Mutating an antibody Fv against a bacterial DUF302 domain-containing protein

Target, a bacterial DUF302 domain-containing protein: MKAELPLTFGEALERVKRALLEQGFGTLTEVDVRAVLKEKLGMEFRRYAILGACNPRLSSRALAADLEAGLVLPCNVVVYEEGEKTVLLIADPETMMAPLGKPELDAVAREAKARLERVVAGLGS

Starting Fv, with heavy (H:) and light (L:) chains each numbered sequentially: VH: QVQLVQSGAEVKKPGASVKVSCKASGYTFADYLTHWVRQAPGQGLEWMGYIYPKEGFIKYNEKFRGKATMTSDTSASTAYMELSSLRSDDTAVYYCARQLIEDLVMDYWGQGTTVTVSS VL: DIVMTQSPSTLSASVGDRVTITCKASQDIDKGVAWYQQKPGKAPKLLISDADTLESGVPSRFSGSGSGTEFTLTISSLQPDDFATYFCQQYFTSSRTFGQGTKLEIK

A model of the two together, with the target as the first chain:
């Protein structure tokens, strides 16, 4: 899932976290990729954040169906700067869980996707 | 043991303001949303908004924007709601309620604070 | 805002009766409904989430059902402790709205 936001990176990041929260997703992890690349490699990079978005109730249902679901949890949400706009990427839960081959994951993935689609719809143009 | 304890009843005159407190215990206050809900005498429940201290997020029901101001003090594990320019139709019981982010429902409620506005 | 309409507004019943309370949403809200019980002078208590999921510690005589626009709360055999006001509440959107309430009275 992809959206382009007519916002600065900082404004977009706040708006994305709020929209996730209102759909039941907390932000468990946040990686400031620019800061990491600068510190570890001395590399200059665009502003780029990777968020681990989690709904523990959906995650617990996924793990109850298949412990290997942890390979695709939490859901990755990417926010990065592109010129005067900010790009949002959200991993598609149905696509991410499909290779695990467990029918019990279909309902979990469908619910997660529906909520994340509402996040994108509330933010994008 | 999860508990929300609200400040005591208030009697106010029209035009005054009131600040209601909601002290949380038995959980990490900043990690949960705190909602405010009002119930006018003999009436149903009306959602006023929420505060989420961890990210500093606040959302108001637009009906109460400008009337209500929600704040929190994380070090005191306390949410506050201030009502300004009180009118007689602000007479109600005001509840705080906790929400775990993922559940979207209000699982624990304070005992309520009665605010009476009379001339 | 999503309007939640409860029926009936008041219900009279006896201990041991089976009762059903209905809540209708003004739009499709999937299963985004909670039910609360409120006794006079007390805060609401969460009974049911996700239209049909019973909260921990709630007696099994309470059940919920529905999806889309119509939802029900059922009490299979009324006990004296069940006479209260019941509210449905949608949380499909971030702007929560409650039904007007159903007062369950002893007959």
């Amino acid at each position: 899932m992809k959206a382009e936001l007519p916002l600065t990176f900082g404004e977009a990041l706040e708006r994305v976290k709020r929209a996730l929260l209102e759909q039941g997703f907390g932000t468990l992890t946040e990686v400031d990729v620019r800061a990491v690349l600068k510190e570890k490699l001395g590399m200059e990079f665009r502003r780029y954040a990777i968020l681990g978005a989690c709904n523990p109730r959906l995650s617990s249902r996924a793990l109850a169906a298949d412990l290997e679901a942890g390979l695709v949890l939490p859901c990755n949400v990417v926010v990065y700067e592109e010129g005067e706009k900010t790009v949002l990427l959200i991993a598609d839960p149905e696509t991410m869980m499909a290779p695990l081959g467990k029918p019990e994951l279909d309902a979990v993935a469908r619910e997660a996707k529906a909520r994340l689609e509402r996040v994108v719809a509330g933010l994008g143009s | 043991q999860v508990q929300l304890v609200q400040s005591g009843a208030e009697v106010k005159k029209p035009g005054a303001s009131v600040k209601v407190s909601c002290k949380a215990s038995g959980y990490t206050f900043a990690d949960y949303l705190t909602h405010w809900v009002r119930q006018a005498p003999g009436q149903g429940l009306e959602w006023m908004g929420y505060i989420y201290p961890k990210e500093g997020f606040i959302k108001y029901n637009e009906k109460f924007r400008g009337k209500a101001t929600m704040t929190s003090d994380t070090s005191a594990s306390t949410a506050y709601m201030e009502l300004s320019s009180l009118r007689s139709d602000d007479t109600a019981v005001y509840y705080c309620a906790r929400q775990l982010i993922e559940d979207l429902v209000m699982d624990y409620w304070g005992q309520g604070t009665t605010v009476t506005v009379s001339s | 805002d999503i309007v939640m309409t409860q029926s009936p507004s008041t219900l009279s019943a006896s201990v041991g009766d089976r009762v059903t309370i209905t809540c209708k949403a003004s739009q499709d809200i999937d299963k985004g409904v909670a039910w609360y019980q409120q006794k006079p002078g007390k805060a609401p208590k969460l009974l049911i989430s996700d239209a049909d999921t019973l909260e921990s510690g709630v007696p099994s005589r309470f059940s919920g059902s529905g999806s889309g626009t119509e939802f029900t709360l059922t009490i299979s055999s009324l006990q004296p402790d069940d006479f209260a006001t019941y509210f449905c509440q949608q949380y499909f959107t971030s702007s929560r709205t409650f039904g007007q309430g159903t007062k369950l009275e002893i007959k």

All structures and binding changes here are computed predictions, not measurements.

Step 1. Problem: L:F92 in CDR-L3 grazes target R118. Is the L:F92→E variant predicted to bind more tightly or more loosely than the starting design, our first incumbent? Solution: More loosely. No reliable pose emerges, so contacts cannot explain why an acid fails beside this arginine.

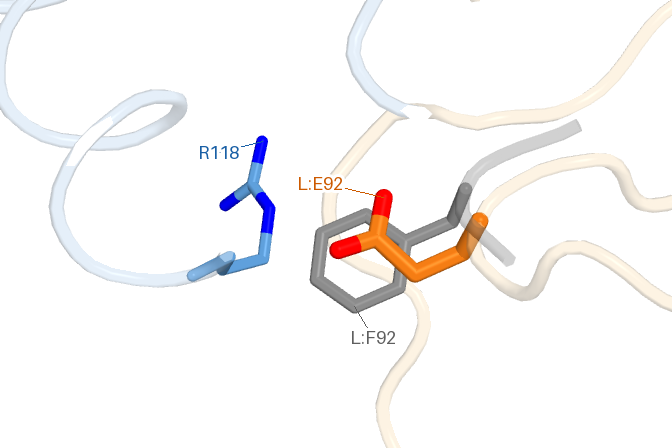
L:F92→E beside target R118, with the old side chain gray, the new one orange and the target blue. In every panel, a dashed line is a polar contact in that particular model; the discussion ignores those that don't recur across predictions.

Step 2. Problem: H:E102 in CDR-H3 rests against target N55 and P56. Does H:E102→T improve predicted binding? Solution: No, it is a regression. The new contacts are uncertain, but threonine may lack the reach or charge this site favors.

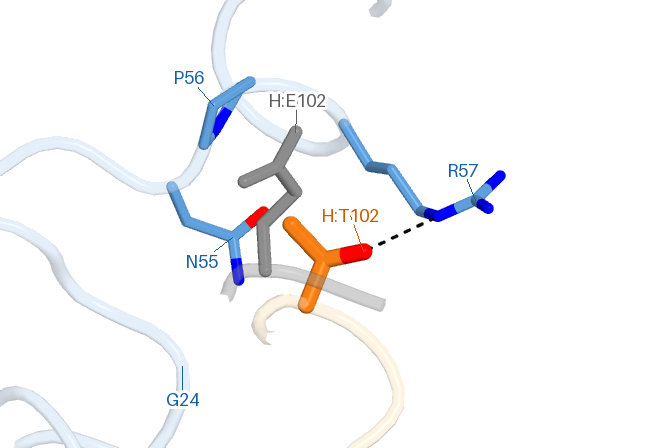
H:E102→T with target G24, N55, P56 and R57.

Step 3. Problem: Does H:E102→N, replacing the same glutamate against target N55 and P56, cost any predicted binding? Solution: Yes, binding weakens, and the pose is again uncertain. Two shorter, neutral replacements now suggest that polarity alone cannot stand in for glutamate.

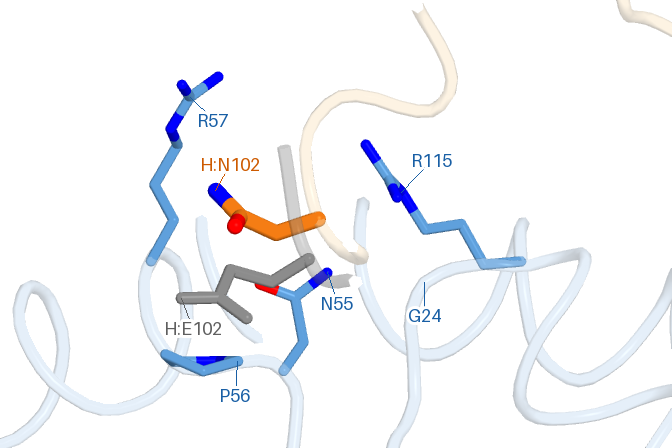
H:E102→N with target G24, N55, P56, R57 and R115.

Step 4. Problem: H:Y52 in CDR-H2 lies against L21 on a target helix. Would H:Y52→H be expected to mature affinity? Solution: No, it erodes predicted affinity sharply. No dependable pose results, but the smaller, more polar ring plausibly covers the leucine less well.

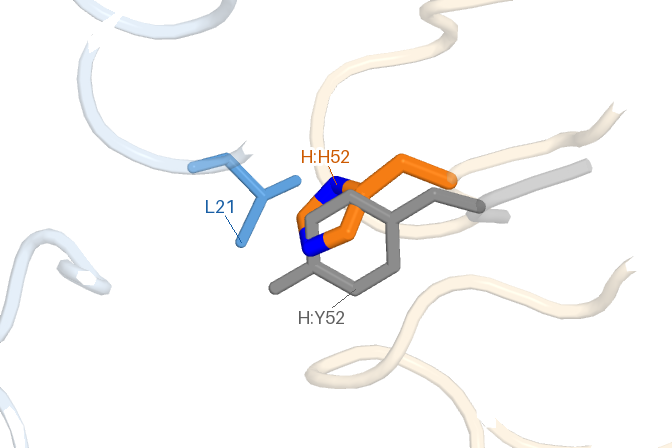
H:Y52→H beside target L21.

Step 5. Problem: H:F57 in CDR-H2 spans K17, R18 and L21 on that target helix. Is the H:F57→I variant modelled as a tighter or a looser binder? Solution: Looser. Its placement is unresolved, though branched isoleucine may fit these long side chains less well than a flat ring.

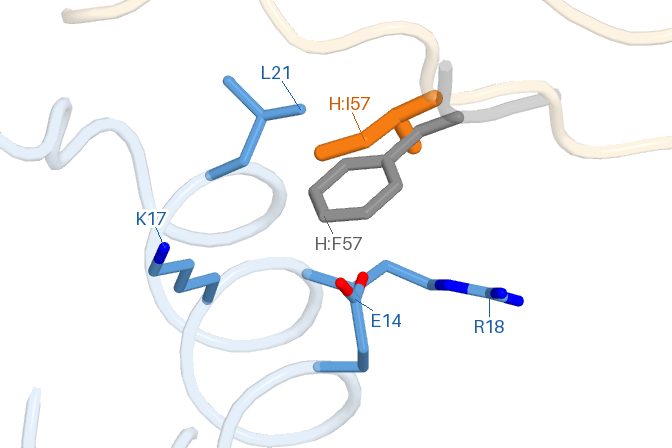
H:F57→I with target E14, K17, R18 and L21.

Step 6. Problem: H:I101 in CDR-H3 touches target L21, G24 and G26. Does H:I101→V represent a predicted improvement? Solution: Yes, and it becomes the incumbent. Valine keeps the contacts with target L21 and G24 but leaves G26. One carbon fewer may let it settle more easily against the backbone these glycines expose.

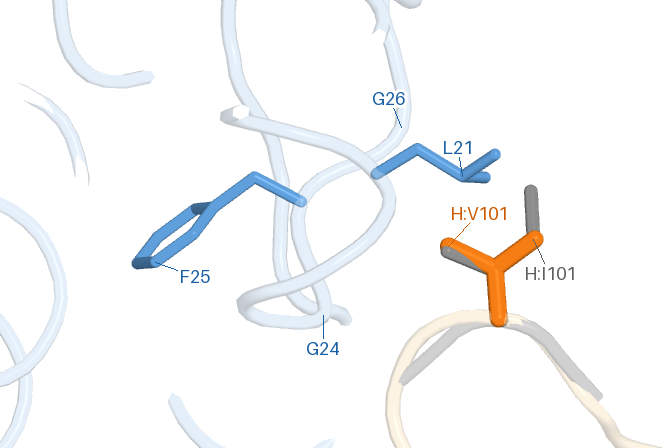
H:I101→V with target L21, G24, F25 and G26.

Step 7. Problem: In the incumbent, L:F92 leans on target R118. Does L:F92→Y cost anything? Solution: No, predicted binding holds about level, and the incumbent stays. Tyrosine meets the same arginine, suggesting that the ring makes the contact and the hydroxyl adds little.

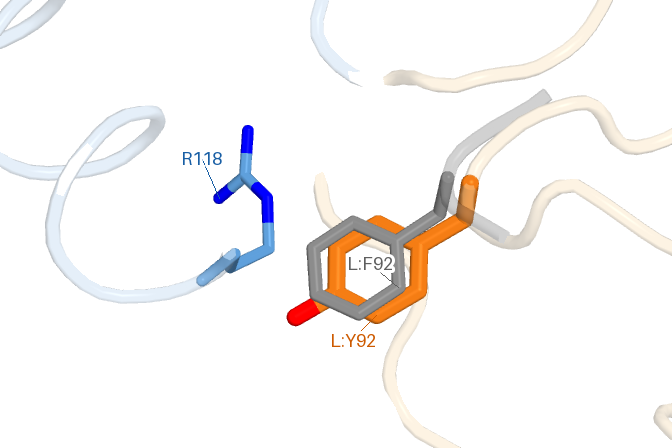
L:F92→Y beside target R118.

Step 8. Problem: L:G32 in CDR-L1 has no consistent target contact. Would L:G32→D count as affinity-maturing? Solution: Yes, predicted affinity rises, and the mutation is kept. Aspartate forms salt bridges with target R115 and R118, neighbors on a helix, and this charge pairing likely explains the gain. Elsewhere, target E22 gains packing from H:Y50 and a salt bridge from H:K59. Meanwhile H:F57 leaves target E14, and H:E102 loses its packing and backbone hydrogen bond with target N55.

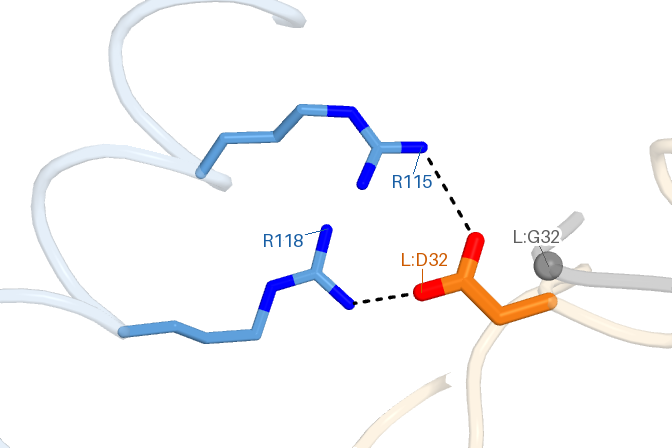
L:G32→D with target R115 and R118.

Step 9. Problem: H:L104 in CDR-H3 sits against target Q23 and G24, where a helix gives way to a loop. Does H:L104→G tighten or loosen predicted binding? Solution: It loosens it greatly, leaving no trustworthy pose. Removing the side chain probably opens a gap, and glycine may also make CDR-H3 too flexible.

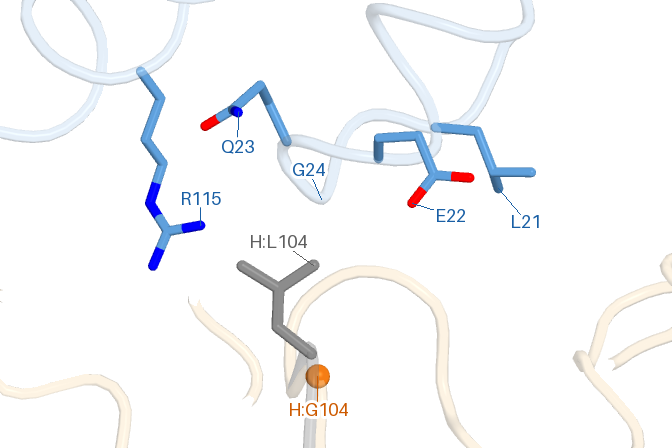
H:L104→G with target L21, E22, Q23, G24 and R115.

Step 10. Problem: L:S94 in CDR-L3 touches and hydrogen-bonds to target E22. Does L:S94→G improve modelled binding? Solution: Yes, and it joins the incumbent. Glycine only brushes target E22, but L:F92 gains a backbone hydrogen bond to target Q23, while H:F57 and H:E102 regain their packing against target E14 and N55, respectively. A more pliable loop may seat the Fv well enough to outweigh the lost bond.

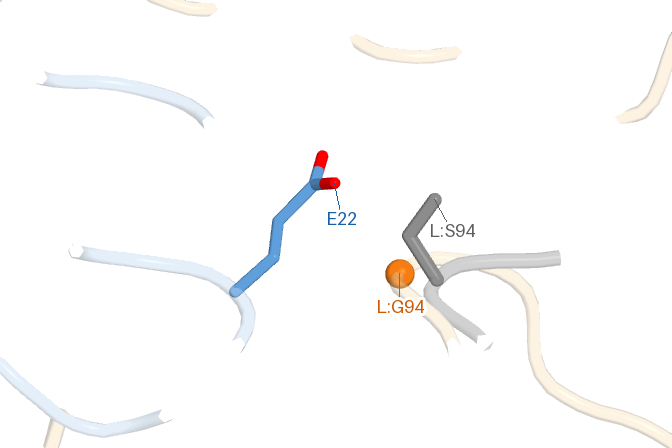
L:S94→G beside target E22.

Step 11. Problem: H:E102 once more contacts both target N55 and P56. Does the charge reversal H:E102→K carry a cost? Solution: Yes, a large loss of predicted binding. Lysine lies against target P56 and R57, and H:V101 loses a contact with target F25. Repulsion from the arginine is a likely cause, and a preference for negative charge here would fit all three replacements.

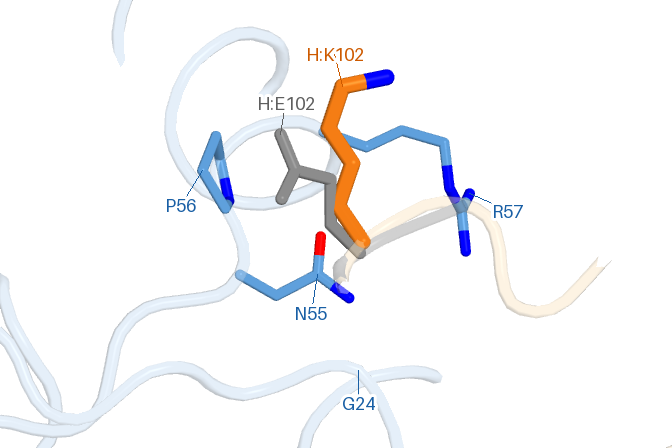
H:E102→K with target G24, N55, P56 and R57.

Step 12. Problem: H:L33 in CDR-H1 presses on target L21. Would H:L33→E mature affinity? Solution: No, computed affinity falls steeply. The complex cannot be placed reliably, but burying a carboxylate against leucine would presumably strip away its water without supplying a polar partner.

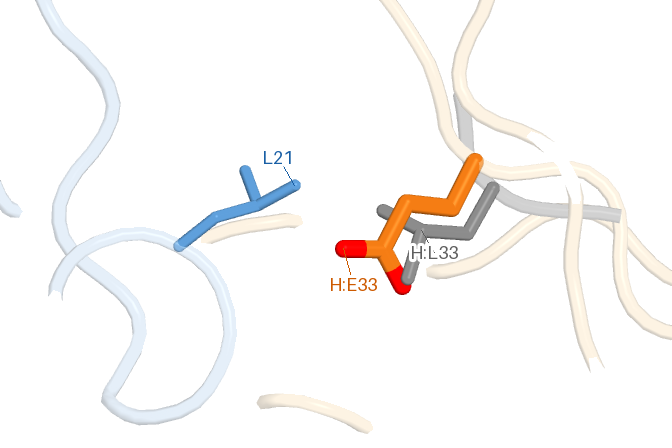
H:L33→E beside target L21.

Step 13. Problem: H:F57 now covers target E14, K17, R18 and L21. Relative to the incumbent, is H:F57→W predicted to bind more tightly or more loosely? Solution: Much more loosely. Tryptophan hydrogen-bonds to target E14 and still covers the other three, and H:E102 picks up target G24. However, H:E55 loses its salt bridge to target K17, H:Y50 its packing against target E22, and H:V101 its contact with target G24. The bulkier ring seems to shift the wider interface.

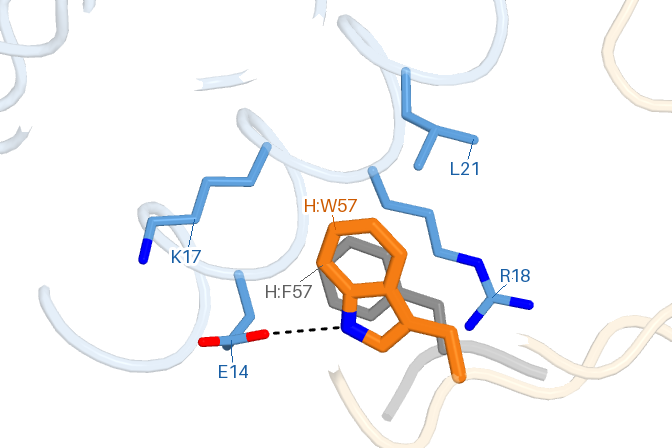
H:F57→W with target E14, K17, R18 and L21.

Step 14. Problem: H:Y32 in CDR-H1 makes no lasting contact with the target. Does H:Y32→A improve predicted binding? Solution: Yes, and it is carried forward. Alanine makes no lasting contact either, so contacts do not explain the gain. An indirect effect on loop shape is possible.

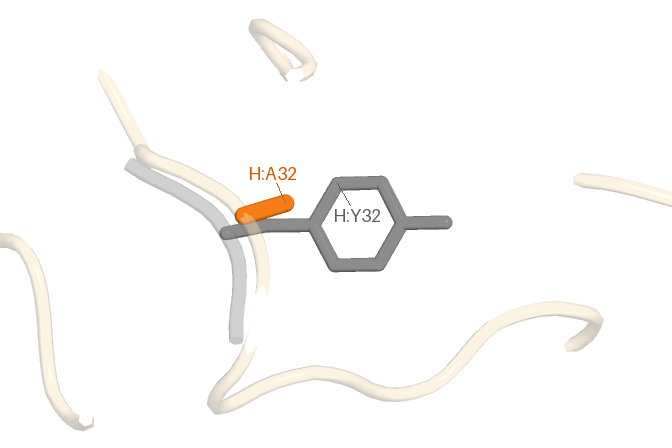
H:Y32→A, with no target residue close enough to draw.

Step 15. Problem: H:I58 in CDR-H2 makes a backbone hydrogen bond to target R18. Does H:I58→E cost any binding? Solution: No, predicted binding is about the same, and the incumbent stands. The bond persists, probably because it depends little on the side chain, and glutamate adds no salt bridge.

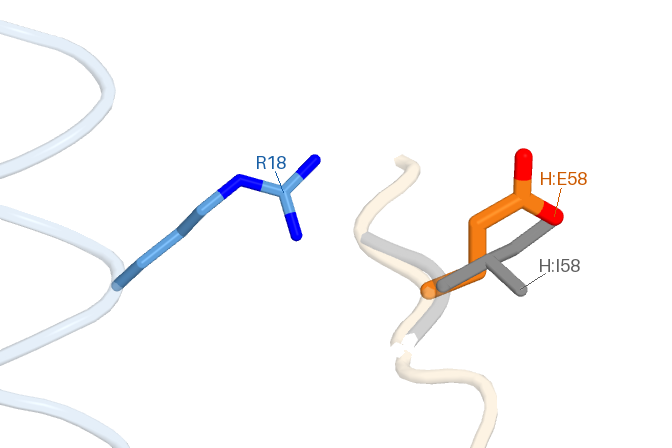
H:I58→E beside target R18.

The best design carries H:Y32→A + H:I101→V + L:G32→D + L:S94→G. It is predicted to bind far better than the start, with a confidently modelled interface.

Final sequences: VH: QVQLVQSGAEVKKPGASVKVSCKASGYTFADALTHWVRQAPGQGLEWMGYIYPKEGFIKYNEKFRGKATMTSDTSASTAYMELSSLRSDDTAVYYCARQLVEDLVMDYWGQGTTVTVSS VL: DIVMTQSPSTLSASVGDRVTITCKASQDIDKDVAWYQQKPGKAPKLLISDADTLESGVPSRFSGSGSGTEFTLTISSLQPDDFATYFCQQYFTGSRTFGQGTKLEIK

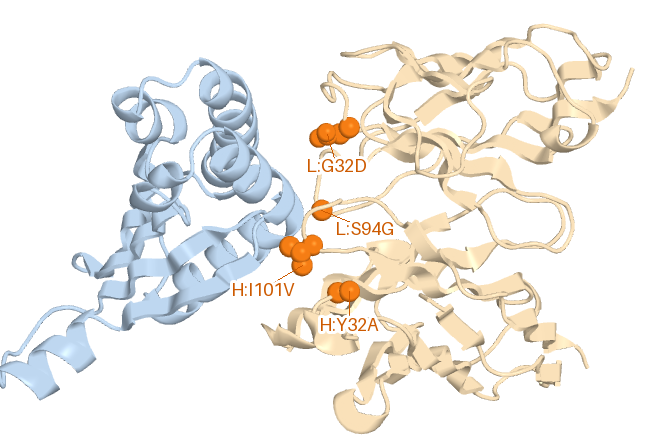
The final complex, with the target pale blue, the binder pale orange and the side chains that differ from the start as orange spheres.

Around target L21 and the adjoining Q23, G24 and F25, the predictions favor closely fitted hydrophobic or aromatic side chains: leucine at H:33 and H:104, tyrosine at H:52 and compact valine at H:101. Along target E14, K17 and R18, they prefer phenylalanine at H:57 to either isoleucine or tryptophan.

Around that patch they favor complementary charge. H:E55 pairs with target K17, H:D103 with target R57, L:D30 with target R118, and L:D32 with target R115 and R118, while H:K59 and H:Y50 engage target E22. Of these positions, only L:32 is tested by mutation. Glutamate is the preferred residue at H:102, either phenylalanine or tyrosine serves at L:92, and small residues suit L:94 and H:32. At H:58, isoleucine and glutamate support the backbone bond alike.

The predictions argue against putting charge or a more polar ring against target L21, removing the side chain of H:L104, and neutralizing or reversing H:E102. Nor does every nearby arginine call for an acid: one helps at L:32, changes little at H:58 and hurts in place of the ring at L:92.